Student: The target is damage-inducible protein DinB, from unclassified candidate division Zixibacteria.

Target sequence: MDYKEFYLGNVNVRERLLKFLETIPFEKLTFESGLGYSSIRNLLAHIQETEDWWVKGVLKDESYQDYNFSDFNSLEDFRKNWQKLQKQTLDYVEANQNILKDRVTRRLKGKTYEFQIQKVLLHILTHEFHHRGQICLLLRQAGFTPPDADLI

Starting minibinder sequence: SEESEEIQKRLKEIKEVYKKNPEEAARMAYRLKNKFKPSDIDDALLAIMDDDEESKKFKEFIDEVLLSPFLN

In silico complex, binder last:
């Protein structure tokens, strides 16, 4: 199964969550528990910063701007940024399909790392599923019943 | 700036906790990352470093906290 199919499957799962979150006043999504990423807003931002950092910062080796979680003040802010990230990630995959099994070597915080491109791309998807699980837990703790988050 | 001074103050507090309770220091550092950009934390960290082994170990600890969320 090719990566684009997995990526778009993940986008479908994300859309179910975003539609549900749009029924909740955004202020409630910023409530901080004090543990981990603390709020649903921060978790959404972290999911996005991770995809952006891995594709733009690591795989493409380009200048990367750190995220400030408080810059996200509506679900539309997240939707606009995901449109950018989806294009960036899928364009990278299309242009590099013949080298996805290859590795890149990067120096990060004074240490040398070697990453397999296809494993990085898989990590982006599994990382989002992981943190959506945390978002769903926060929603249940707040008294909501979140939508189904499974791929199938 | 006031933001830089706040980050420096929090990093000094985290550094003191790190000496005796690294798990609590990690939780404090994650809360710092929730509020401030990694690049601002990097700048503030460099501003408070001394040229000694304790400061080098603390910088390695903060670098790991800032990088680990992406790698895991």
């Amino acid at each position: 199964m090719d990566y684009k199919e997995f990526y778009l499957g993940n986008v479908n799962v994300r859309e179910r969550l975003l539609k549900f979150l749009e029924t909740i006043p955004f202020e409630k999504l910023t409530f901080e528990s004090g543990l981990g990423y603390s709020s649903i807003r921060n978790l959404l931002a972290h999911i996005q910063e991770t995809e952006d950092w891995w594709v733009k910062g690591v795989l493409k080796d380009e200048s990367y701007q750190d995220y400030n979680f408080s810059d996200f003040n509506s679900l539309e802010d997240f939707r606009k940024n995901w449109q950018k990230l989806q294009k960036q990630t899928l364009d990278y995959v299309e242009a590099n399909q013949n080298i996805l099994k290859d590795r890149v070597t990067r120096r990060l915080k004074g240490k040398t790392y070697e990453f397999q491109i296809q494993k990085v791309l898989l990590h982006i998807l599994t990382h989002e599923f992981h943190h959506r699980g945390q978002i769903c837990l926060l929603l249940r703790q707040a008294g909501f019943t979140p939508p189904d988050a499974d791929l199938i | 700036s006031e933001e830089s001074e706040e980050i420096q103050k929090r990093l000094k507090e985290i550094k003191e906790v790190y000496k005796k309770n690294p798990e609590e220091a990690a939780r404090m550092a994650y809360r710092l990352k929730n509020k401030f950009k990694p690049s601002d934390i990097d700048d503030a960290l460099l501003a408070i470093m001394d040229d000694d082994e304790e400061s080098k170990k603390f910088k390695e600890f903060i670098d790991e906290v800032l990088l680990s969320p992406f790698l895991n």

Tutor: Every structure and outcome here is a model's prediction about the interface, with nothing measured in a lab.

Student: The first round is K37R+P38D+P69V+F70Y. Binder Lys37 rests on target Asn68, Pro38 meets target Asp66, and Pro69 only grazes the surface. Binder Phe70 lies against target Glu49, Thr50 and Trp53, with backbone hydrogen bonds to Trp54 and His123. What happens?

Tutor: Computed binding goes up, and this becomes the working design. Arg37 hydrogen-bonds to the backbone of target Asp66 and forms a salt bridge with Asp71. Val69 settles against target His46, while Tyr70 keeps the old ring's contacts and adds a hydrogen bond to target Glu49. The new polar links plausibly suit this acidic surface, but no single mutation can take the credit.

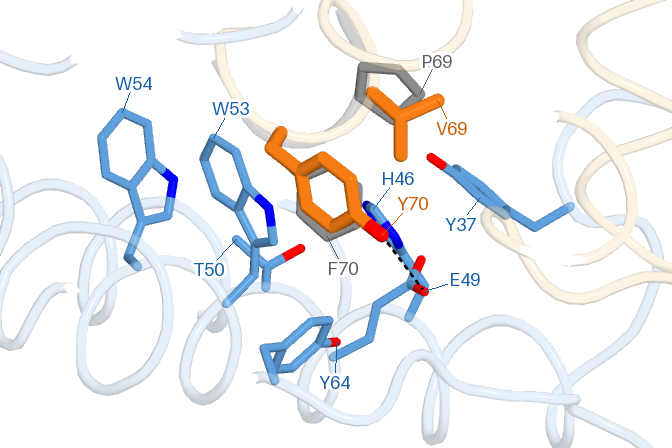
F70Y and P69V near target His46, Glu49 and Trp53, with old side chains gray, new ones orange and target residues blue. Each close-up shows one of several predicted models, with close polar atoms joined by dashes; the text goes by what most predictions agree on, which may be fewer bonds.

Student: What about N34Y+R37F+D63F+L71R? Binder Asn34 hydrogen-bonds to the backbone of target Gly36, and Arg37 holds target Asp66 and Asp71. Binder Asp63 pairs with target Lys109, and Leu71 touches target Trp54 and Phe115.

Tutor: This variant is predicted to bind far worse, and the model cannot place it reliably. Replacing salt-bridging residues with oily rings while putting a charge among aromatics could each do harm.

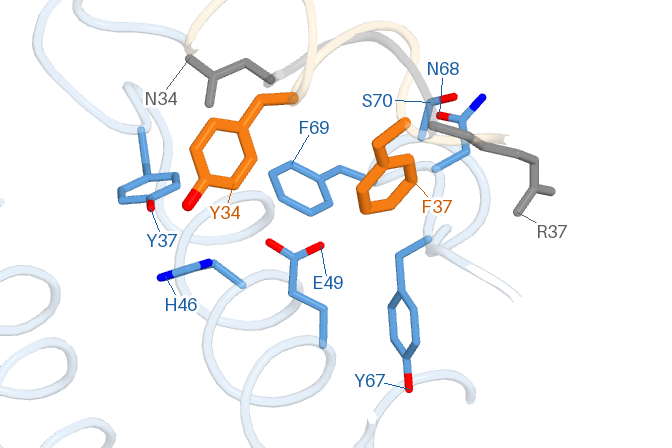
N34Y and R37F laid onto the earlier design's pose, near target Tyr37, Asn68 and Phe69.

Student: And D38N alone? Binder Asp38 sits against target Asp66.

Tutor: It is computed to be unfavorable. Asn38 hardly reaches that aspartate, binder Tyr70 loses its hydrogen bond to target Glu49, and binder Leu71 leaves target Phe115. Removing a negative charge beside another might seem helpful, but Asp38 may stabilize the start of its own helix, as aspartates often do.

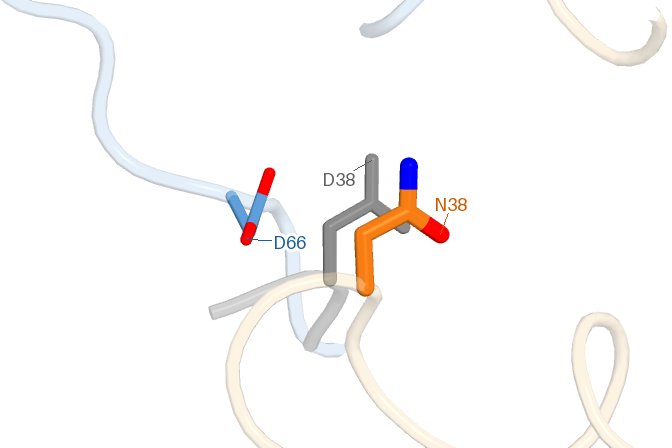
D38N beside target Asp66.

Student: Next is Y30L, in the binder's second helix. Tyr30 has no consistent contact with the target.

Tutor: The result is expected to be a stronger binder, so Leu30 joins the working design. It makes no consistent contact either, but binder Arg37 gains a salt bridge with target Asp66. Perhaps the smaller side chain lets that region settle differently, though the contacts don't establish a cause.

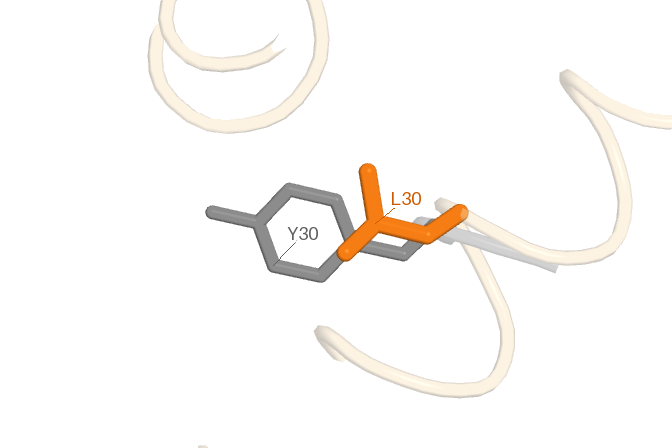
Y30L, with no target residue close enough to be drawn.

Student: How does D38F+V69P+Y70F+L71R fare? Binder Asp38 touches target Asp66, Val69 meets target His46, Tyr70 lies along target Glu49, Thr50 and Trp53, and Leu71 rests on target Trp54.

Tutor: Computed binding drops sharply. Phe38 and Pro69 only brush the target, although Phe70 and Arg71 retain their predecessors' contacts. Binder Glu64 loses its salt bridge to target Lys111, and binder Leu67 parts from target Tyr113. Undoing earlier mutations and charging a hydrophobic position may both loosen this end of the binder.

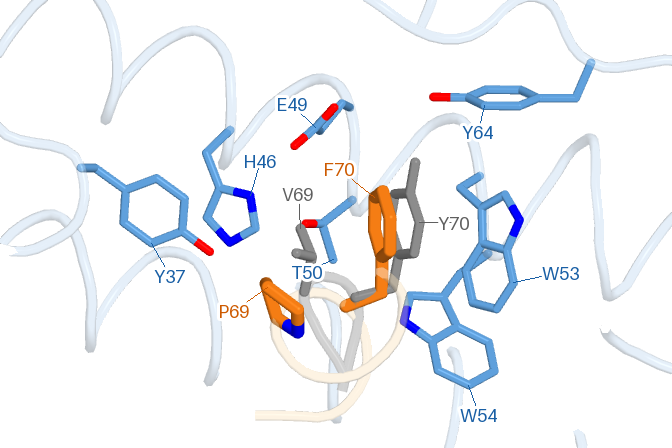
Y70F and V69P near target His46, Glu49 and Trp53.

Student: Then comes R31G+D38S+V69R+Y70H. Binder Arg31 just skims target Gly34, while Asp38, Val69 and Tyr70 have the contacts I just described.

Tutor: That combination is computed to be strongly unfavorable. Ser38 and Arg69 still touch target Asp66 and His46, respectively, and Gly31 has no lasting contact. His70 loses target Thr50 and the backbone bond to His123, and binder Arg37 loses its salt bridge to target Asp66. The smaller ring may fit poorly, and glycine may weaken its helix, but this round cannot separate them.

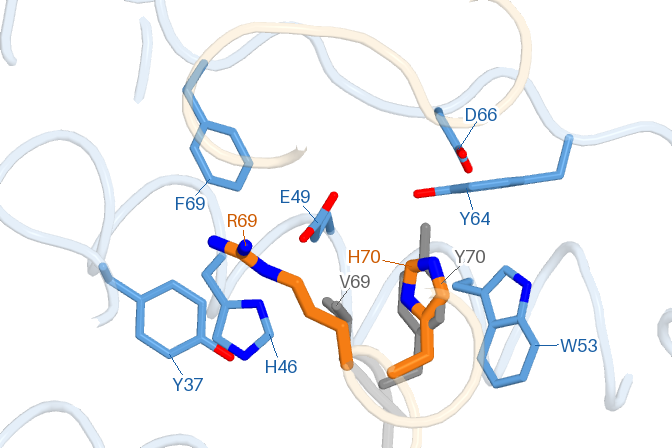
Y70H and V69R near target His46, Glu49 and Trp53.

Student: What of K12R+N34M+K35D+K56R? Binder Lys12 and Lys56 make no regular target contact, and Lys35 grazes target Asn68. Binder Asn34 hydrogen-bonds to the backbone of target Gly36 and Tyr37.

Tutor: It is predicted to bind worse. Met34 trades those bonds for packing against target Gly36, Tyr37 and Phe69, while the other new residues touch little or nothing. Binder Arg31 gains a salt bridge to target Glu32, but those from binder Arg37 to target Asp66 and binder Asp63 to target Lys109 disappear. Binder Asp38 also sits close to the like charge of target Asp66, so poorer charge pairing may be responsible.

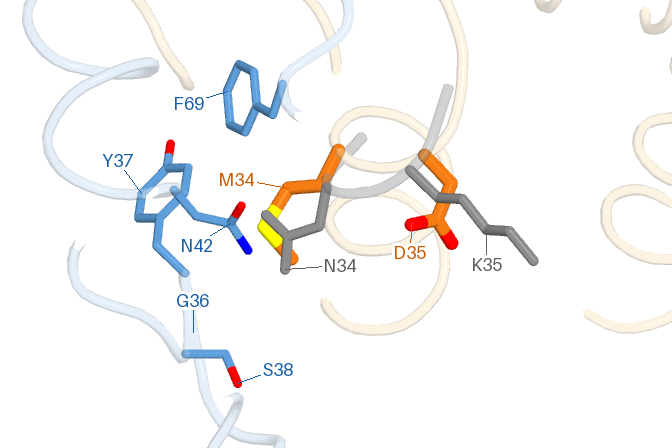
N34M and K35D near target Gly36, Tyr37 and Phe69.

Student: Suppose Y70H comes alone. Binder Tyr70 lies against target Glu49, Thr50 and Trp53, and its backbone bonds to Trp54 and His123.

Tutor: Computed binding falls a long way. His70 again loses target Thr50 and His123, and binder Arg37 loses its salt bridge to target Asp66. Binder Val69 picks up target Tyr37, evidently without compensating. This mutation is enough by itself for a large predicted loss, suggesting that the site wants a larger, more hydrophobic ring.

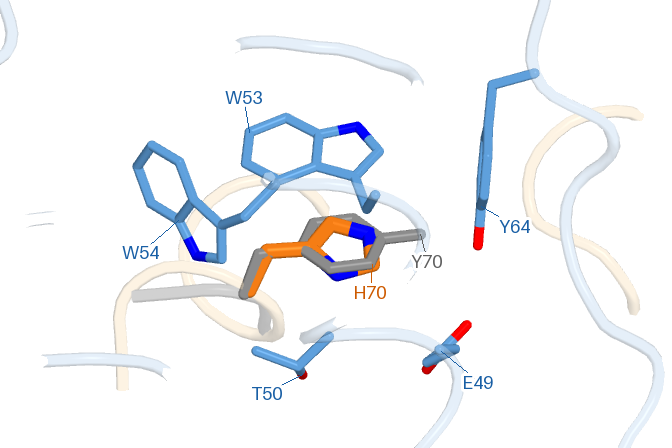
Y70H near target Glu49, Thr50, Trp53 and Trp54.

Student: Now K35R+F36L+R37Q+L71F. Binder Lys35 and Phe36 lightly brush target Asn68 and Tyr67, respectively. Binder Arg37 pairs with target Asp66 and Asp71, and Leu71 touches target Trp54.

Tutor: This is expected to be a much weaker binder. Gln37 keeps the hydrogen bond to target Asp66's backbone but cannot form salt bridges, and Arg35 and Leu36 make no stable contact. Phe71 adds target Phe115, yet binder Lys33 lets go of target Glu49, and binder Asn34 and Ser39 lose hydrogen bonds. The missing charge at binder position 37 is a plausible contributor.

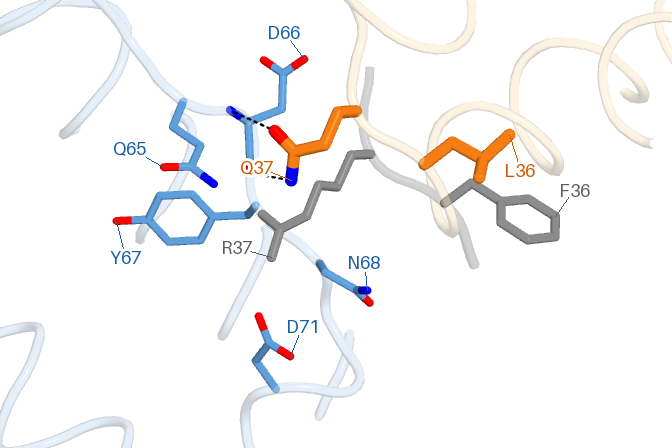
R37Q and F36L near target Asp66, Tyr67, Asn68 and Asp71.

Student: And K35Q+F36M+R37E+N72L? Binder Lys35, Phe36 and Arg37 start as before, and Asn72 only skirts target His127, His130 and His131.

Tutor: It is computed to be highly unfavorable, with no trustworthy placement on the target. Glu37 would face the target's aspartates with a like charge, so repulsion is a reasonable suspect, though the other mutations could matter too.

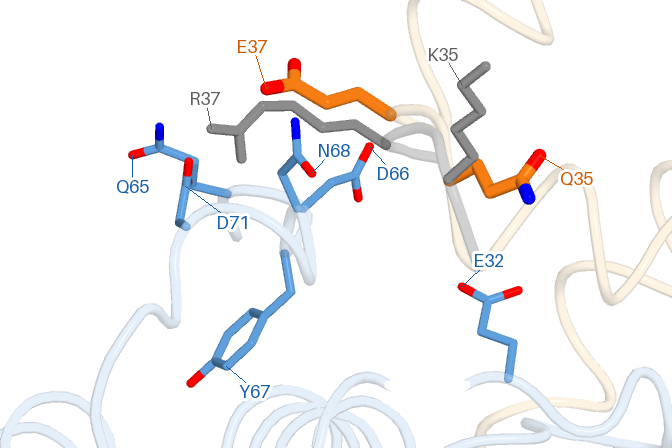
R37E and K35Q near target Glu32, Asp66 and Asp71.

Student: What does L67F do? Binder Leu67 nestles against target Trp53, Leu108 and Tyr113.

Tutor: Computed binding goes down. Phe67 touches the same residues, so the contacts don't explain the loss. A rigid, bulkier ring may simply fit this hydrophobic patch less comfortably than leucine.

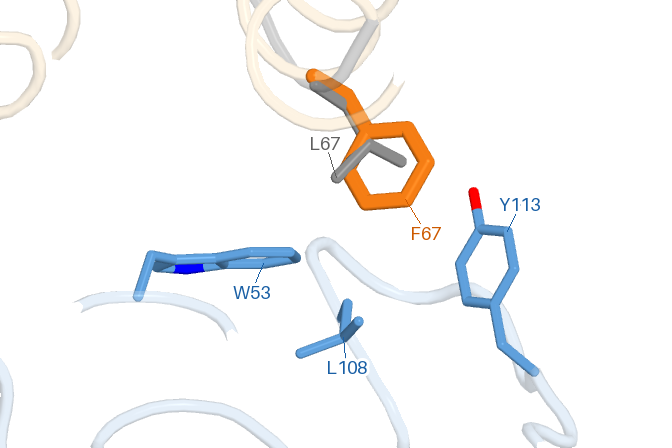
L67F among target Trp53, Leu108 and Tyr113.

Student: How about R37I alone? Binder Arg37 bonds to the backbone of target Asp66, makes salt bridges with Asp66 and Asp71, and leans on Asn68.

Tutor: The variant is predicted to bind far worse, and the model finds no dependable arrangement. Isoleucine offers neither a charge nor a side-chain hydrogen bond. This isolates the position and supports the inference that the target's acidic loop needs a long, positive partner.

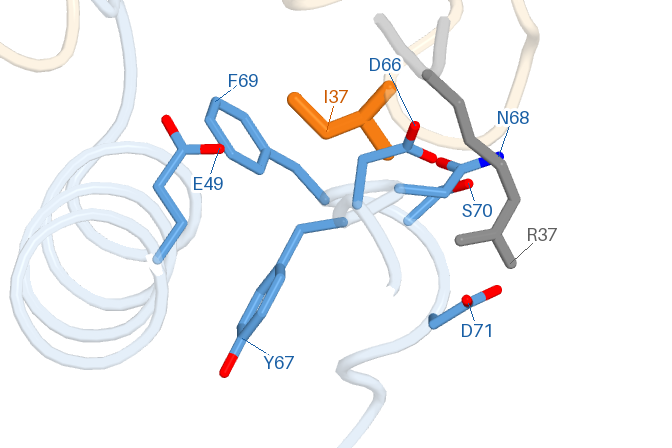
R37I laid onto the earlier design's pose, near target Asp66, Asn68 and Asp71.

Student: Next is E64D. Binder Glu64 forms a salt bridge with target Lys111.

Tutor: Computed binding is essentially unchanged, and the working design keeps Glu64. Asp64 makes the same salt bridge, probably because the flexible lysine can accommodate a shorter partner.

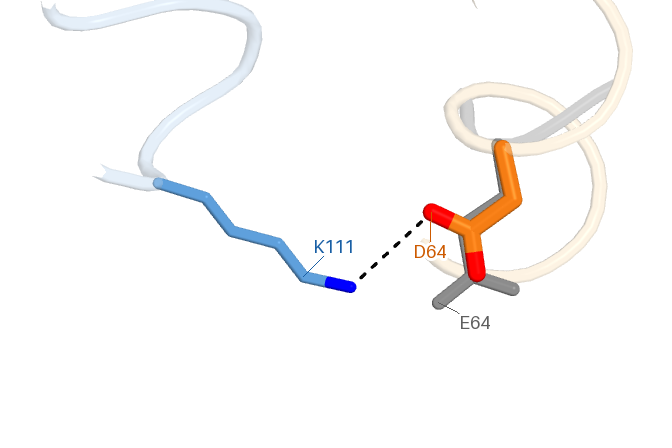
E64D beside target Lys111.

Student: What about R31N+R37L+S39N+Y70Q? Binder Arg31 skims target Gly34, Arg37 holds the acidic loop, and Ser39 hydrogen-bonds to target Asp66. Binder Tyr70 lies along target Glu49, Thr50 and Trp53.

Tutor: A much weaker binder is expected, and its position on the target is too uncertain to describe. It gives up both Arg37 and Tyr70, each already sensitive to replacement, which likely accounts for much of the loss.

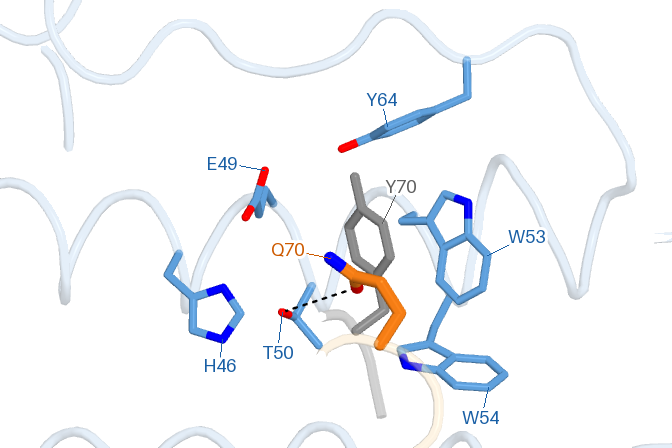
Y70Q near target Glu49, Thr50, Trp53 and Trp54.

Student: And N34T? Binder Asn34 touches target Tyr37 and hydrogen-bonds to the backbone there and at Gly36.

Tutor: That mutation is computed to be favorable and enters the working design. Thr34 gives up the hydrogen bonds and tucks against target Tyr37 and Phe69. A compact, partly nonpolar side chain may suit those rings. Met34 also reached Phe69 in a variant predicted to bind worse, so either size matters or its companion mutations masked a benefit.

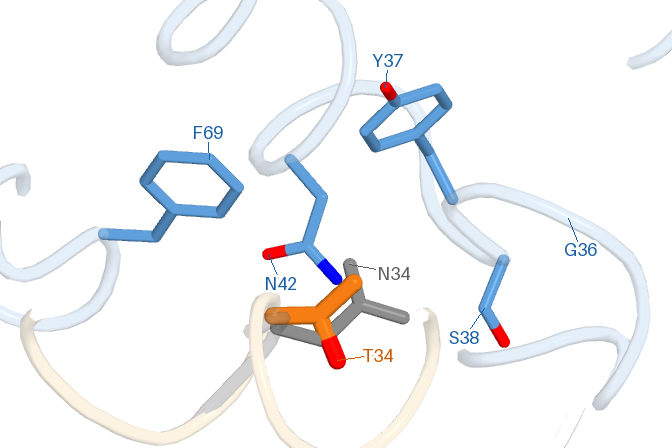
N34T near target Gly36, Tyr37 and Phe69.

Student: Then D63Q. Binder Asp63 lies against target Lys109 and forms a salt bridge with it.

Tutor: Computed binding goes down steeply. Gln63 still touches the lysine, but the salt bridge is gone. Binder Arg37 also loses its bridge to target Asp66, whose like charge now lies close to binder Asp38. Contact alone seems insufficient at position 63, where the negative charge probably helps hold the binder in place.

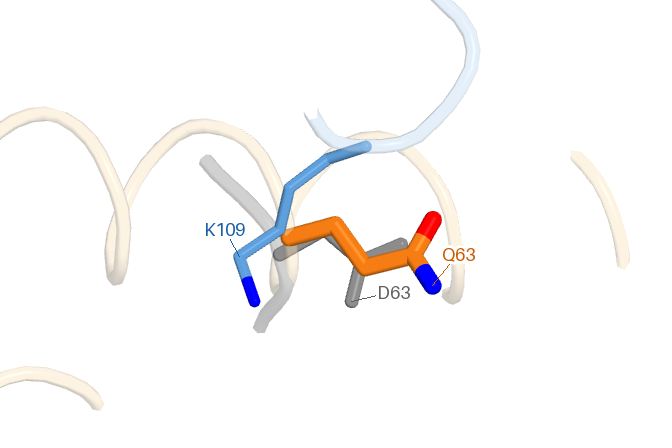
D63Q beside target Lys109.

Student: How does L30D+K33P+K35H+R37Q do? In the working design, binder Leu30 now touches target Gly36 and Tyr37. Binder Lys33 pairs with target Glu49, Lys35 with target Glu32, and Arg37 with target Asp66 and Asp71.

Tutor: It is predicted to bind far worse, with no credible docked structure. It strips positive charges facing acidic residues, puts an acid at a packing position and introduces proline into a helix. Any of these could contribute.

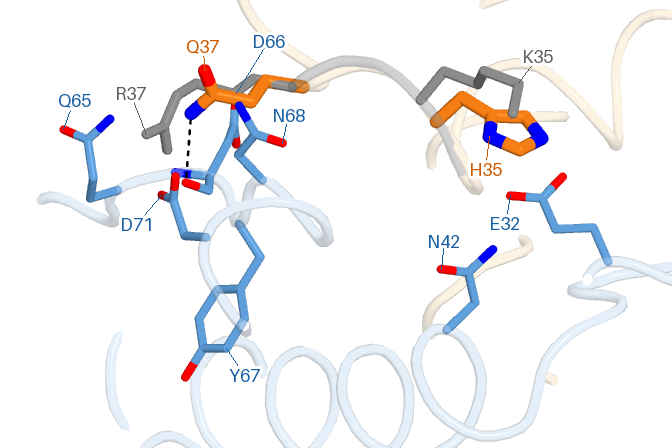
R37Q and K35H near target Glu32, Asp66 and Asp71.

Student: Which design comes out best overall?

Tutor: The one carrying Y30L+N34T+K37R+P38D+P69V+F70Y. It is predicted to bind far better than the starting design, and its modelled interface is confident.

Its sequence is: SEESEEIQKRLKEIKEVYKKNPEEAARMALRLKTKFRDSDIDDALLAIMDDDEESKKFKEFIDEVLLSVYLN

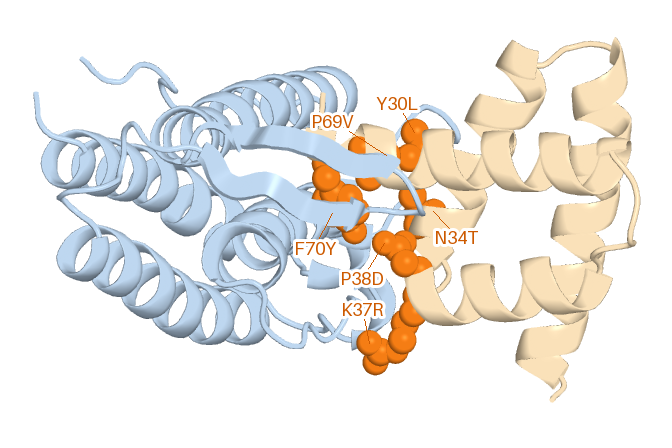
The whole final complex, with the target pale blue, the binder pale orange and side chains that differ from the start as orange spheres.

Student: So what does this target want from a binder?

Tutor: The predictions favor hydrophobic packing supported by matched charges. Binder Tyr70 supplies a large ring against target Glu49, Thr50 and Trp53. Beside it, binder Leu67 and Leu71 cover the patch around target Trp53, Trp54 and Tyr113, and Val69 meets target His46. Binder Leu30 and the compact Thr34 suit the region around target Tyr37.

Among the charges, the best evidence is for binder Arg37 facing target Asp66 and Asp71, and binder Asp63 facing target Lys109. Binder position 38 prefers aspartate to asparagine, while 64 accepts either acid. Binder Arg31, Lys33, Lys35 and Asp42 add salt bridges, and Ser39 hydrogen-bonds to target Asp66, though none is tested alone.

The predictions argue against removing the charge at binder position 37 or 63, shrinking the ring at 70 to histidine, or enlarging Leu67 to phenylalanine. Arginine at 71 also looks risky, although it appears only alongside other mutations.